# Gripping a loop and a helical face on KstR

Glycine-rich loops offer a binder little side-chain surface, so they must be held largely through their backbone. Helices with exposed aliphatic residues call instead for nonpolar packing. This site on KstR, an HTH-type transcriptional repressor from Alphaproteobacteria, posed both problems to an 81-residue minibinder.

Target sequence: MVNTEMNKVHFCAEDDIGMQMKTEGTNDRRQQALSAKSAETRQRILAAADDLMSETGIEAVQIRSVASRAGCSIGSVYKHFKDNDALIVAVNVLTLESLKAAMANVAKGVEEPIERLKALSHAYRHFAEDNTKAWQGLFSHHLPDGQGIPEEHLGLNVALLELIAGTLREINPHLSHEVLAARTRTCFAAIHGLVTISLEGRFVAVDDQSLASEMDFMVDRLSVAP

Starting binder: SAEAGIARFKELAAIAADESTPAEEFQRAHKEIQQVFQLFLLEAKSSGTPESLVEEMKRLYREYLPLSAEFVERERRRARR

The two are predicted to dock like this:
Amino acid sequence: MVNTEMNKVHFCAEDDIGMQMKTEGTNDRRQQALSAKSAETRQRILAAADDLMSETGIEAVQIRSVASRAGCSIGSVYKHFKDNDALIVAVNVLTLESLKAAMANVAKGVEEPIERLKALSHAYRHFAEDNTKAWQGLFSHHLPDGQGIPEEHLGLNVALLELIAGTLREINPHLSHEVLAARTRTCFAAIHGLVTISLEGRFVAVDDQSLASEMDFMVDRLSVAP
Amino acid sequence: SAEAGIARFKELAAIAADESTPAEEFQRAHKEIQQVFQLFLLEAKSSGTPESLVEEMKRLYREYLPLSAEFVERERRRARR
């Protein structure tokens, strides 16, 4: 019977740094490989949830449906996402990242700040038009009352508002920080309202042919200092 | 100010940490906590807020999230009785 204590005794003195480093290096590579496999599985599950959101909407983002789409067990999904809300939050983070990228890209290309604000408003509109179900998921998801929104999600919300706030600061550089923050949220709410009402096809919606020019009209009015 | 925002957050978090806080009071504190956090971050760049204070606020929010999760779980247990 092999004495495992003999192997542990091999370096009670711990004199062979080379053997110790080889053993530690092998364990580190194994731990890194297991972490990479887990991360790949999480990404596959999240991609499946993202596909279901984009194709069908928030109601399709459920543990069982995601497991089926990802080609993994329900237990495997639960290892990464404790419930449907966690899945939906993670998908909404992906949606916010895509929206941020789309808006930031148009902002970089437009130097005049009022025109930049118009470009930001149209980037938002086009994103909502091109990604309607995912975009609706951002606003239709409700965590249980009292449940905090993850920091990453809130941080992305702030980053999106900062694109507007930075632009408004250039337009009206003397606004106090408090008024700037309020005006930024007002500007977003106005843009969001026009886009939402238009996509829902409500009786009061601005028609499709006029929406672009009416958004420009609204931005011009919001850019005027009081 | 940034310091006032952090102080307000801590005051609200103390209300949330007290397990005897009535559910309605928790809900009001919760809503304000999220608003204070988002407003703090939005104003931080234009106000020149030191990065150490931004990191402190982020740490405070991360410490708050488990309290929020515990509240939701307590309310689920209460509703089942």

All structures and binding outcomes here were computed, and none was tested by experiment.

The binder's second and third helices flanked the target loop from P144 to P150. Helix 2 continued across the target's L154, V158 and L161 toward H177 and A181. Each candidate was made from the incumbent, the best design so far, and compared with it. Mutations always refer to the binder, and residues numbered above 81 belong to the target.

## The loop and the adjoining helical face

The first candidate combined Q to R at position 34, Y to N at position 64 and F to Y at position 71. Q34 had hydrogen-bonded to the target's I149 backbone, F71 had rested on G146, and Y64 had grazed that glycine. The predicted loss was large. No reliable binding arrangement emerged, and with three loop-facing residues changed, none could be blamed individually.

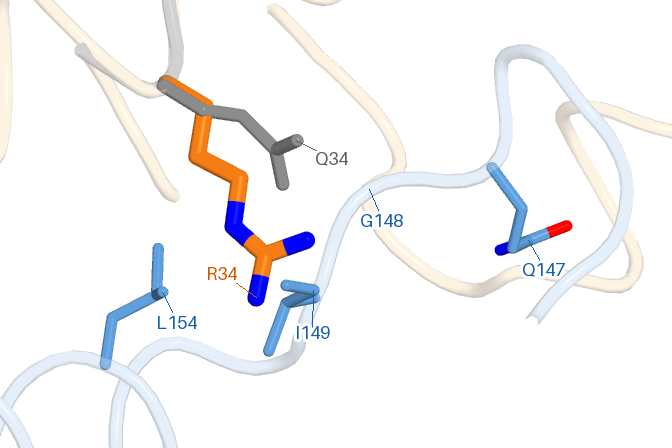
Q to R at position 34, overlaid on the incumbent's pose near target Q147, G148, I149 and L154, with the old side chain gray, the new one orange and target residues blue. Only one of the repeated predictions is pictured each time, with dashes for its possible hydrogen bonds; the description keeps to bonds found in a majority of the models.

Next came L to A at position 41, E to Q at position 43 and V to A at position 72. L41 had covered the target's V158, E43 had brushed H177, E178 and A181, and V72 had met P144 and Q147. By the model, this candidate was far less likely to bind. It could not be placed with confidence, perhaps because the alanines removed nonpolar surface from both regions of the site.

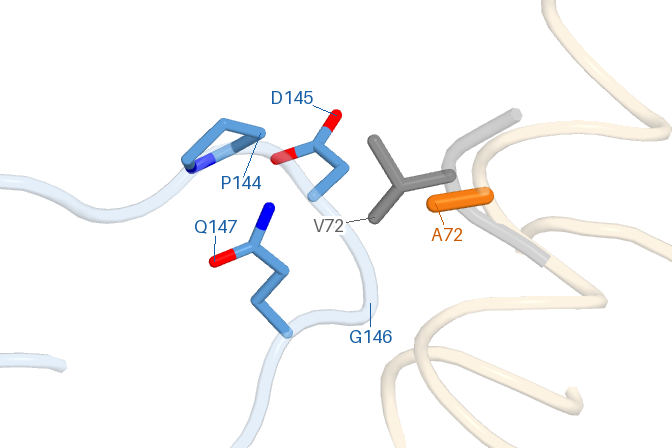
V to A at position 72, beside target residues P144 to Q147.

Another candidate carried F to L at position 26, K to N at position 58 and A to G at position 69. F26 had skimmed the target's G146, K58 had leaned on E151, and A69 had lacked a consistent partner. The modelled interface deteriorated sharply. L26 lost touch with the target and N58 hardly reached E151. Although Q34 gained loop contacts, the binder's Q27 and H30 lost their hydrogen bonds to G146, suggesting a shifted grip.

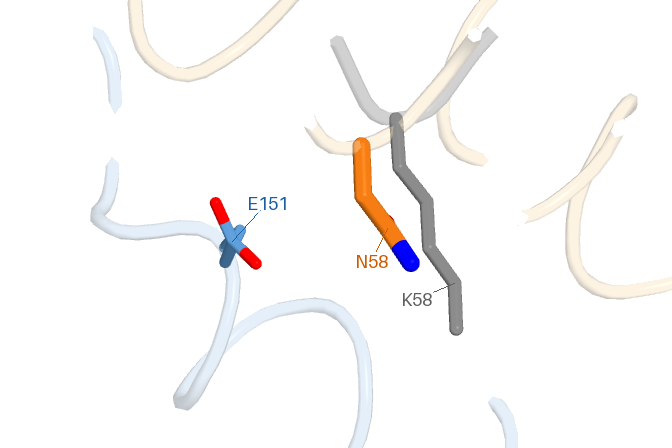
K to N at position 58, with target E151.

L to R at position 65 was tried alone, replacing a leucine that lay against the target's G148. It was computed to be strongly unfavorable. The model found no convincing complex, plausibly because a long, charged side chain was hard to accommodate so close to the loop backbone.

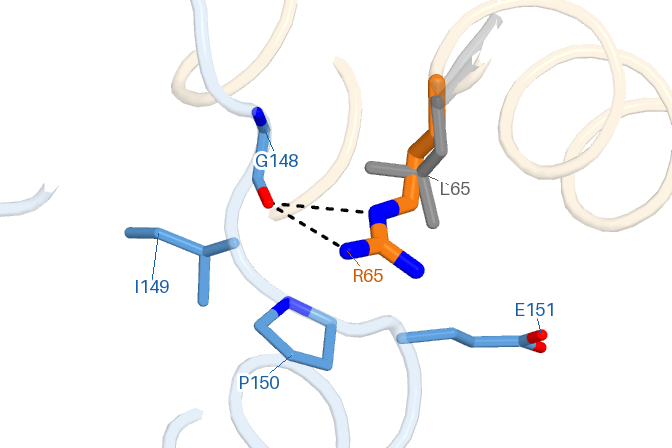
L to R at position 65, near target G148, I149, P150 and E151.

A to G at position 69 was then tested by itself, removing a methyl group with no regular target contact. The predicted interface was about as good as before, and the incumbent stayed. G69 just reached Q147, while the binder's S68 lost its bond to G146. This mutation alone therefore did not account for the earlier triple mutant's result.

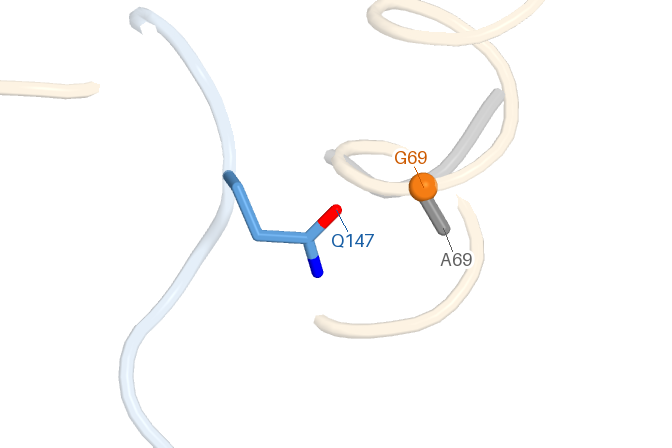
A to G at position 69, beside target Q147.

The following candidate joined L to Y at position 42, S to H at position 47 and Y to N at position 61. L42 had nestled against the target's L161, E162 and A181, and S47 had grazed H177. Y61 had bonded to the I149 backbone while covering I149, E151 and L154. A large predicted loss followed, with no trustworthy pose. Removing the well-connected Y61 was a plausible cause, though the added bulk elsewhere could have contributed.

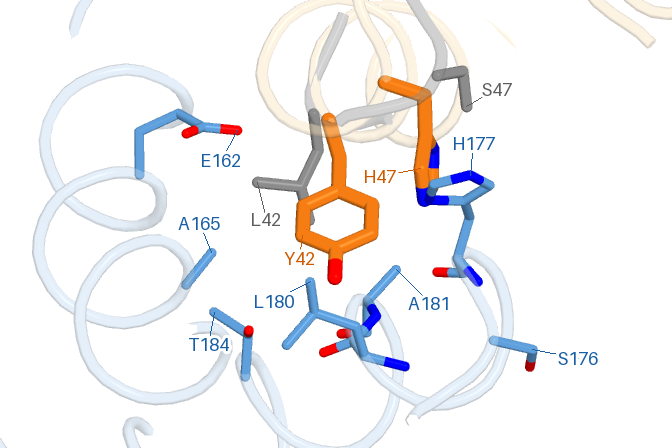
L to Y at position 42 and S to H at position 47, overlaid on the incumbent's pose near target E162, A165, H177 and A181.

## The edge formed by D145, G146 and Q147

Q to K at position 27 came with F to Y at position 37 and A to D at position 69. Q27 had bonded to the backbone of the target's D145 and G146, F37 had touched L154, and A69 had been unengaged. The modelled interface improved, and this candidate became the incumbent. K27 gave up the backbone bonds but stayed against D145, Y37 kept L154, and D69 hydrogen-bonded to Q147. The binder's H30 also gained a bond to the Q147 backbone. Better engagement of Q147 and a positive charge near D145 may both have helped, but no mutation could take sole credit.

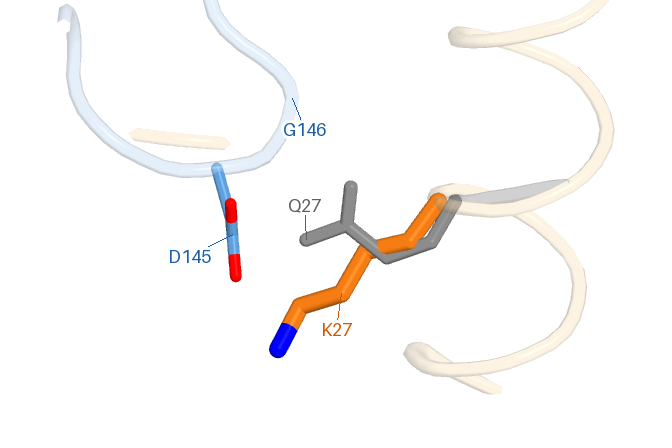
Q to K at position 27, with target D145 and G146.

On that background came H to T at position 30, Q to M at position 34 and L to F at position 42. H30 had bonded to the target backbone at G146 and Q147, Q34 to that of I149, and L42 had met L161, E162 and A181. The prediction scarcely moved, so the mutations were not kept. T30 held only G146, M34 traded its hydrogen bond for broader packing, and F42 additionally reached V158 and A165. Nonpolar gains may have offset polar losses.

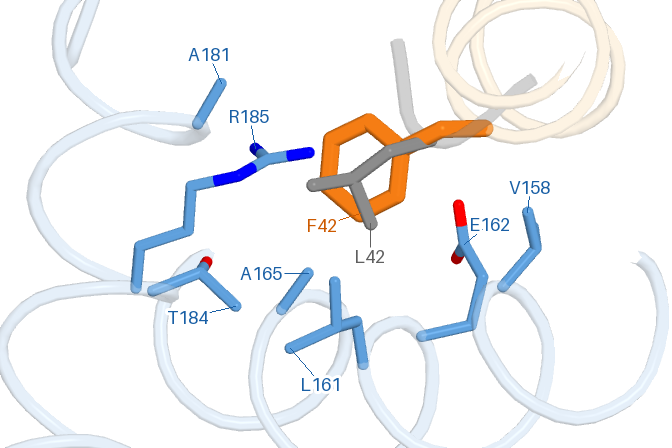
L to F at position 42, among target V158, L161, E162, A165 and A181.

K to W at position 27 replaced the lysine lying against the target's D145. The result was computed to be very unfavorable. W27 touched both D145 and G146, but the binder's H30 lost its hold on Q147. The bulky ring may have disturbed the fit of the loop, besides removing a charge suited to the aspartate.

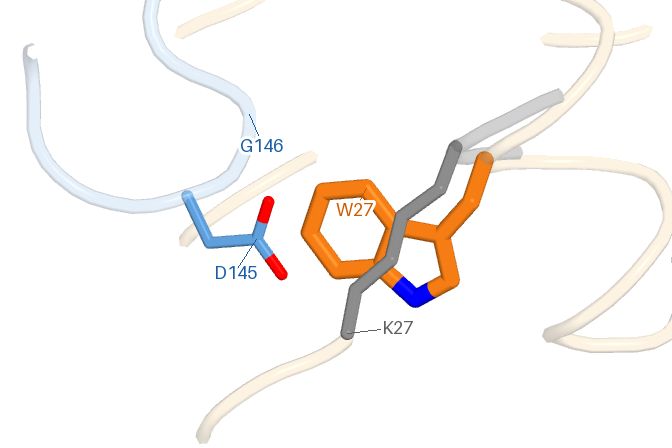
K to W at position 27, next to target D145 and G146.

H to N at position 30 altered the residue that bonded to the backbone of the target's G146 and Q147. This was a predicted gain, and the candidate became the incumbent. N30 kept the Q147 bond and still rested on G146, although neither it nor the binder's S68 now bonded to that glycine. The contacts alone did not explain the gain; a compact amide may simply have fitted better than a ring.

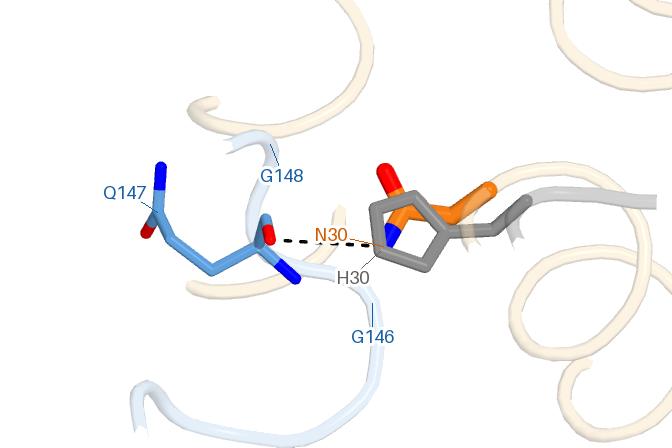
H to N at position 30, alongside target G146, Q147 and G148.

## The margins of the interface

Y to L at position 64 changed a residue that had only brushed the target's G146. The model judged this candidate less likely to bind. L64 made no lasting target contact, and the binder's Y61 lost its packing against I149 and E151. Y64 may thus have worked indirectly, supporting its neighbor one helical turn away.

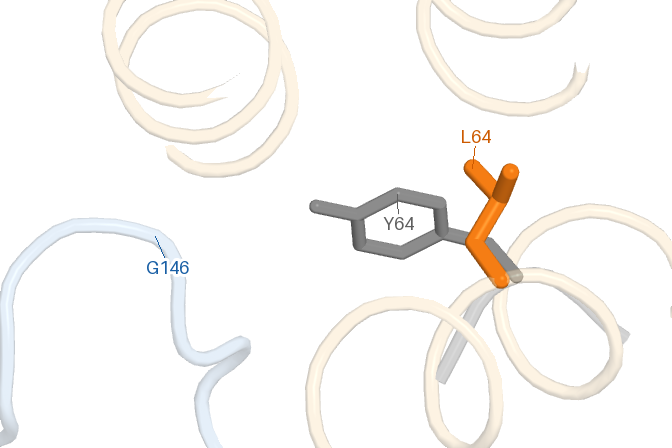
Y to L at position 64, with target G146.

A further candidate combined Q to S at position 38, E to V at position 43 and K to R at position 58. In the incumbent, Q38 lay on the target's L154 and V158 and bonded to N157, E43 touched A181, and K58 grazed E151. The computed outcome was essentially unchanged, and the incumbent remained. S38 largely withdrew, V43 met H177, and R58 stayed marginal. A new bond from the binder's S47 to H177 may have compensated.

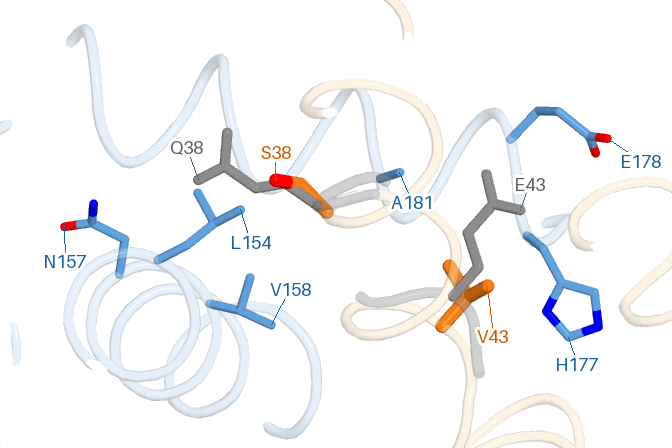
Q to S at position 38 and E to V at position 43, near target L154, N157, V158, H177 and A181.

K to R at position 45 was tried with D to N at position 69 and V to Q at position 72. K45 had leaned on the target's E162, D69 had bonded to Q147, and V72 had contacted P144 and Q147. Neither a gain nor a loss was predicted, and nothing was carried forward. R45 and N69 made only glancing contacts, while Q72 retained the valine's partners. The D69 hydrogen bond appeared dispensable in this combination.

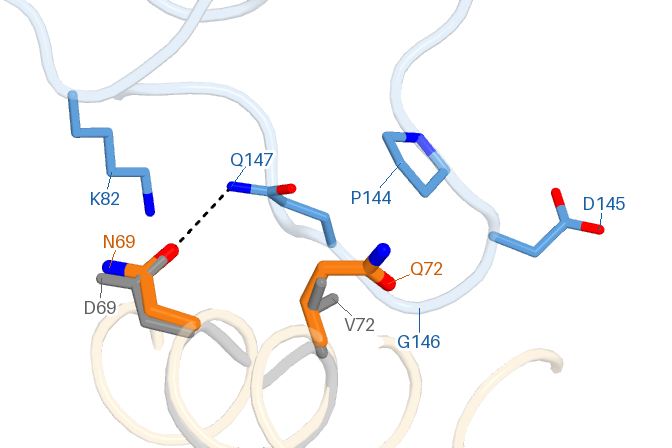
V to Q at position 72 and D to N at position 69, near target K82, P144 and Q147.

## The nonpolar patch and the loop backbone

E to S at position 43 accompanied K to N at position 58 and Y to N at position 61. E43 had touched the target's A181, K58 had brushed E151, and Y61 had spanned I149, E151 and L154. The modelled interface deteriorated greatly. S43 disengaged, while N58 gained a bond to E151. N61 preserved the I149 backbone bond but none of the packing, suggesting that this bond could not substitute for the ring.

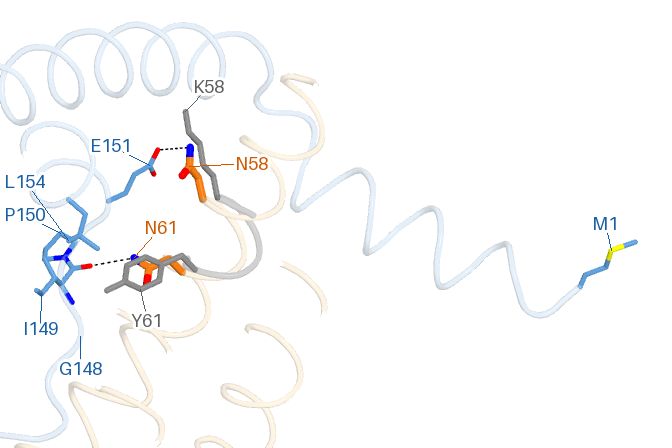
Y to N at position 61 and K to N at position 58, with target I149, P150, E151 and L154.

Q to L at position 38, L to F at position 42 and Y to I at position 61 were then combined. The old residues had met, respectively, the target's L154, N157 and V158; L161, E162 and A181; and I149, E151 and L154. Binding became much less likely, by the model. L38 kept its packing without the N157 bond, F42 remained on the helical face, and I61 touched only E151. Since other candidates had tolerated F42 and loss of the N157 bond, suspicion fell mainly on position 61.

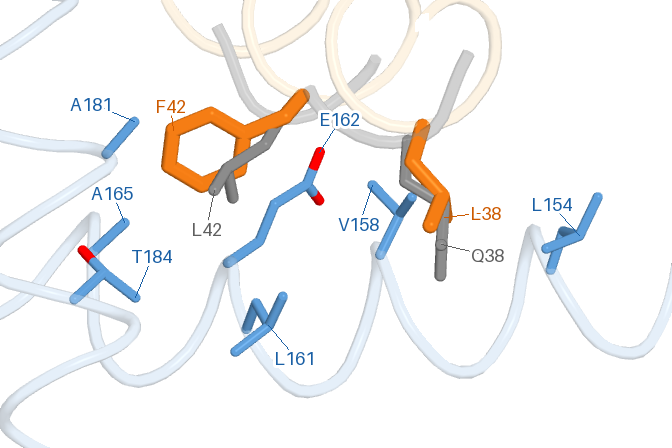
L to F at position 42 and Q to L at position 38, facing target L154, V158, L161 and A181.

Y to E at position 64 revisited the tyrosine that skimmed the target's G146. The predicted loss was severe. No dependable pose was obtained. As with leucine, ring support may have been lost, and a negative charge near the loop's carbonyls could have added to the cost.

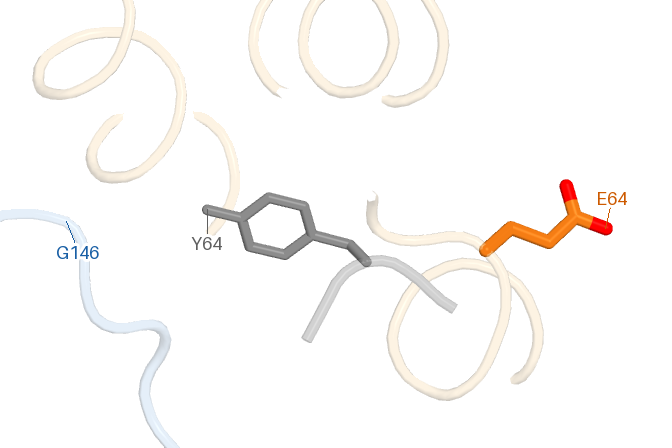
Y to E at position 64, overlaid on the incumbent's pose beside target G146.

L to E at position 39 came with L to P at position 42 and V to A at position 72. L39 had grazed the target's A181 and R185, L42 had covered L161, E162 and A181, and V72 had met P144 and Q147. The combination was computed to be highly unfavorable. E39 found no partner, P42 touched only V158, A72 lost P144, and the binder's N30 lost its Q147 bond. Proline probably distorted helix 2, although its effect was not isolated.

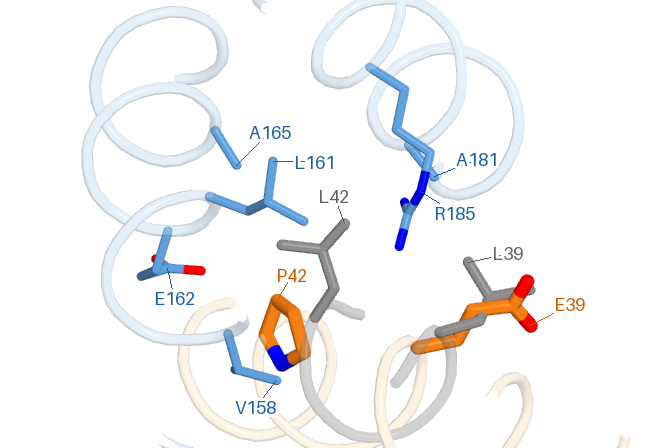
L to P at position 42 and L to E at position 39, near target V158, L161, A181 and R185.

L to M at position 65 replaced the leucine resting on the target's G148. The modelled interface held level, leaving the incumbent in place. M65 touched both G148 and I149. Unlike arginine, methionine offered an uncharged, nonpolar surface, which probably explained why it was tolerated.

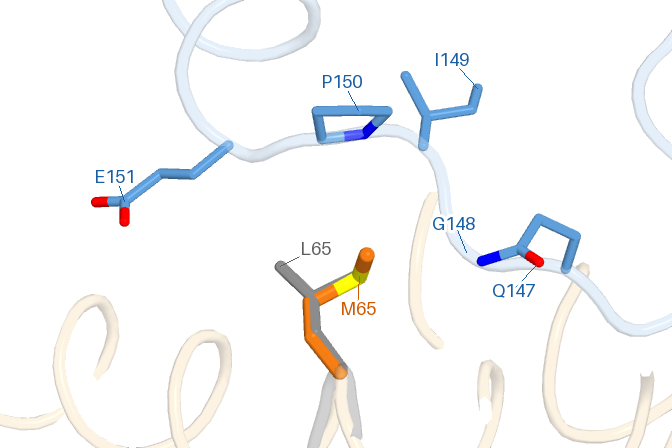
L to M at position 65, beside target residues Q147 to E151.

## What the site asked of a binder

The best design carried Q to K at position 27, H to N at position 30, F to Y at position 37 and A to D at position 69. Its interface was predicted with confidence and was computed to be far better than the starting one.

Final binder: SAEAGIARFKELAAIAADESTPAEEFKRANKEIQQVYQLFLLEAKSSGTPESLVEEMKRLYREYLPLSDEFVERERRRARR

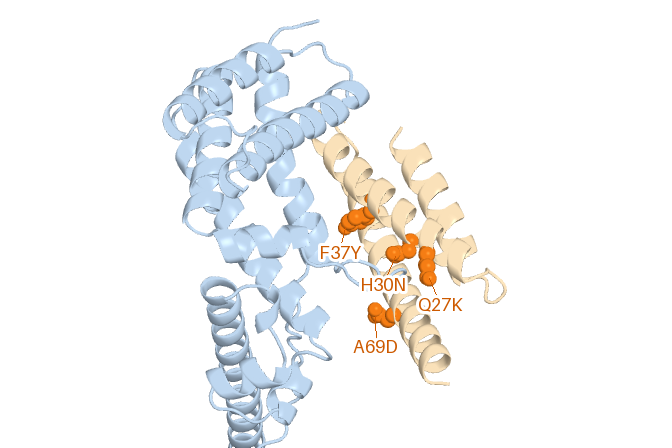
The final complex, with the target pale blue, the binder pale orange and side chains differing from the start shown as orange spheres.

Along the target loop, the predictions favored polar side chains able to meet the backbone. Asparagine at binder position 30 reached Q147, while Q34 and S68 bonded to I149 and G148. K27 beside D145 and D69 beside Q147 were favored as part of a group with Y37. Position 65 suited leucine or methionine, and position 72 accepted valine or glutamine.

Tyrosine was preferred at binder positions 61 and 64. Y61 combined backbone bonding with broad packing, and every candidate lacking it suffered a large predicted loss, though always alongside other mutations. Y64 mattered despite its slight contact. On the target's helical face, the modelled interface relied on nonpolar cover from Y37, L41 and L42, with phenylalanine tolerated at 42 in one combination. The binder's R62 and R76 added salt bridges to E151 and D83, but were never varied.

The predictions argued against tryptophan at binder position 27, arginine at 65, and leucine or glutamate at 64. Less directly, they also disfavored proline at 42, alanine at 72 and any loss of the ring at 61.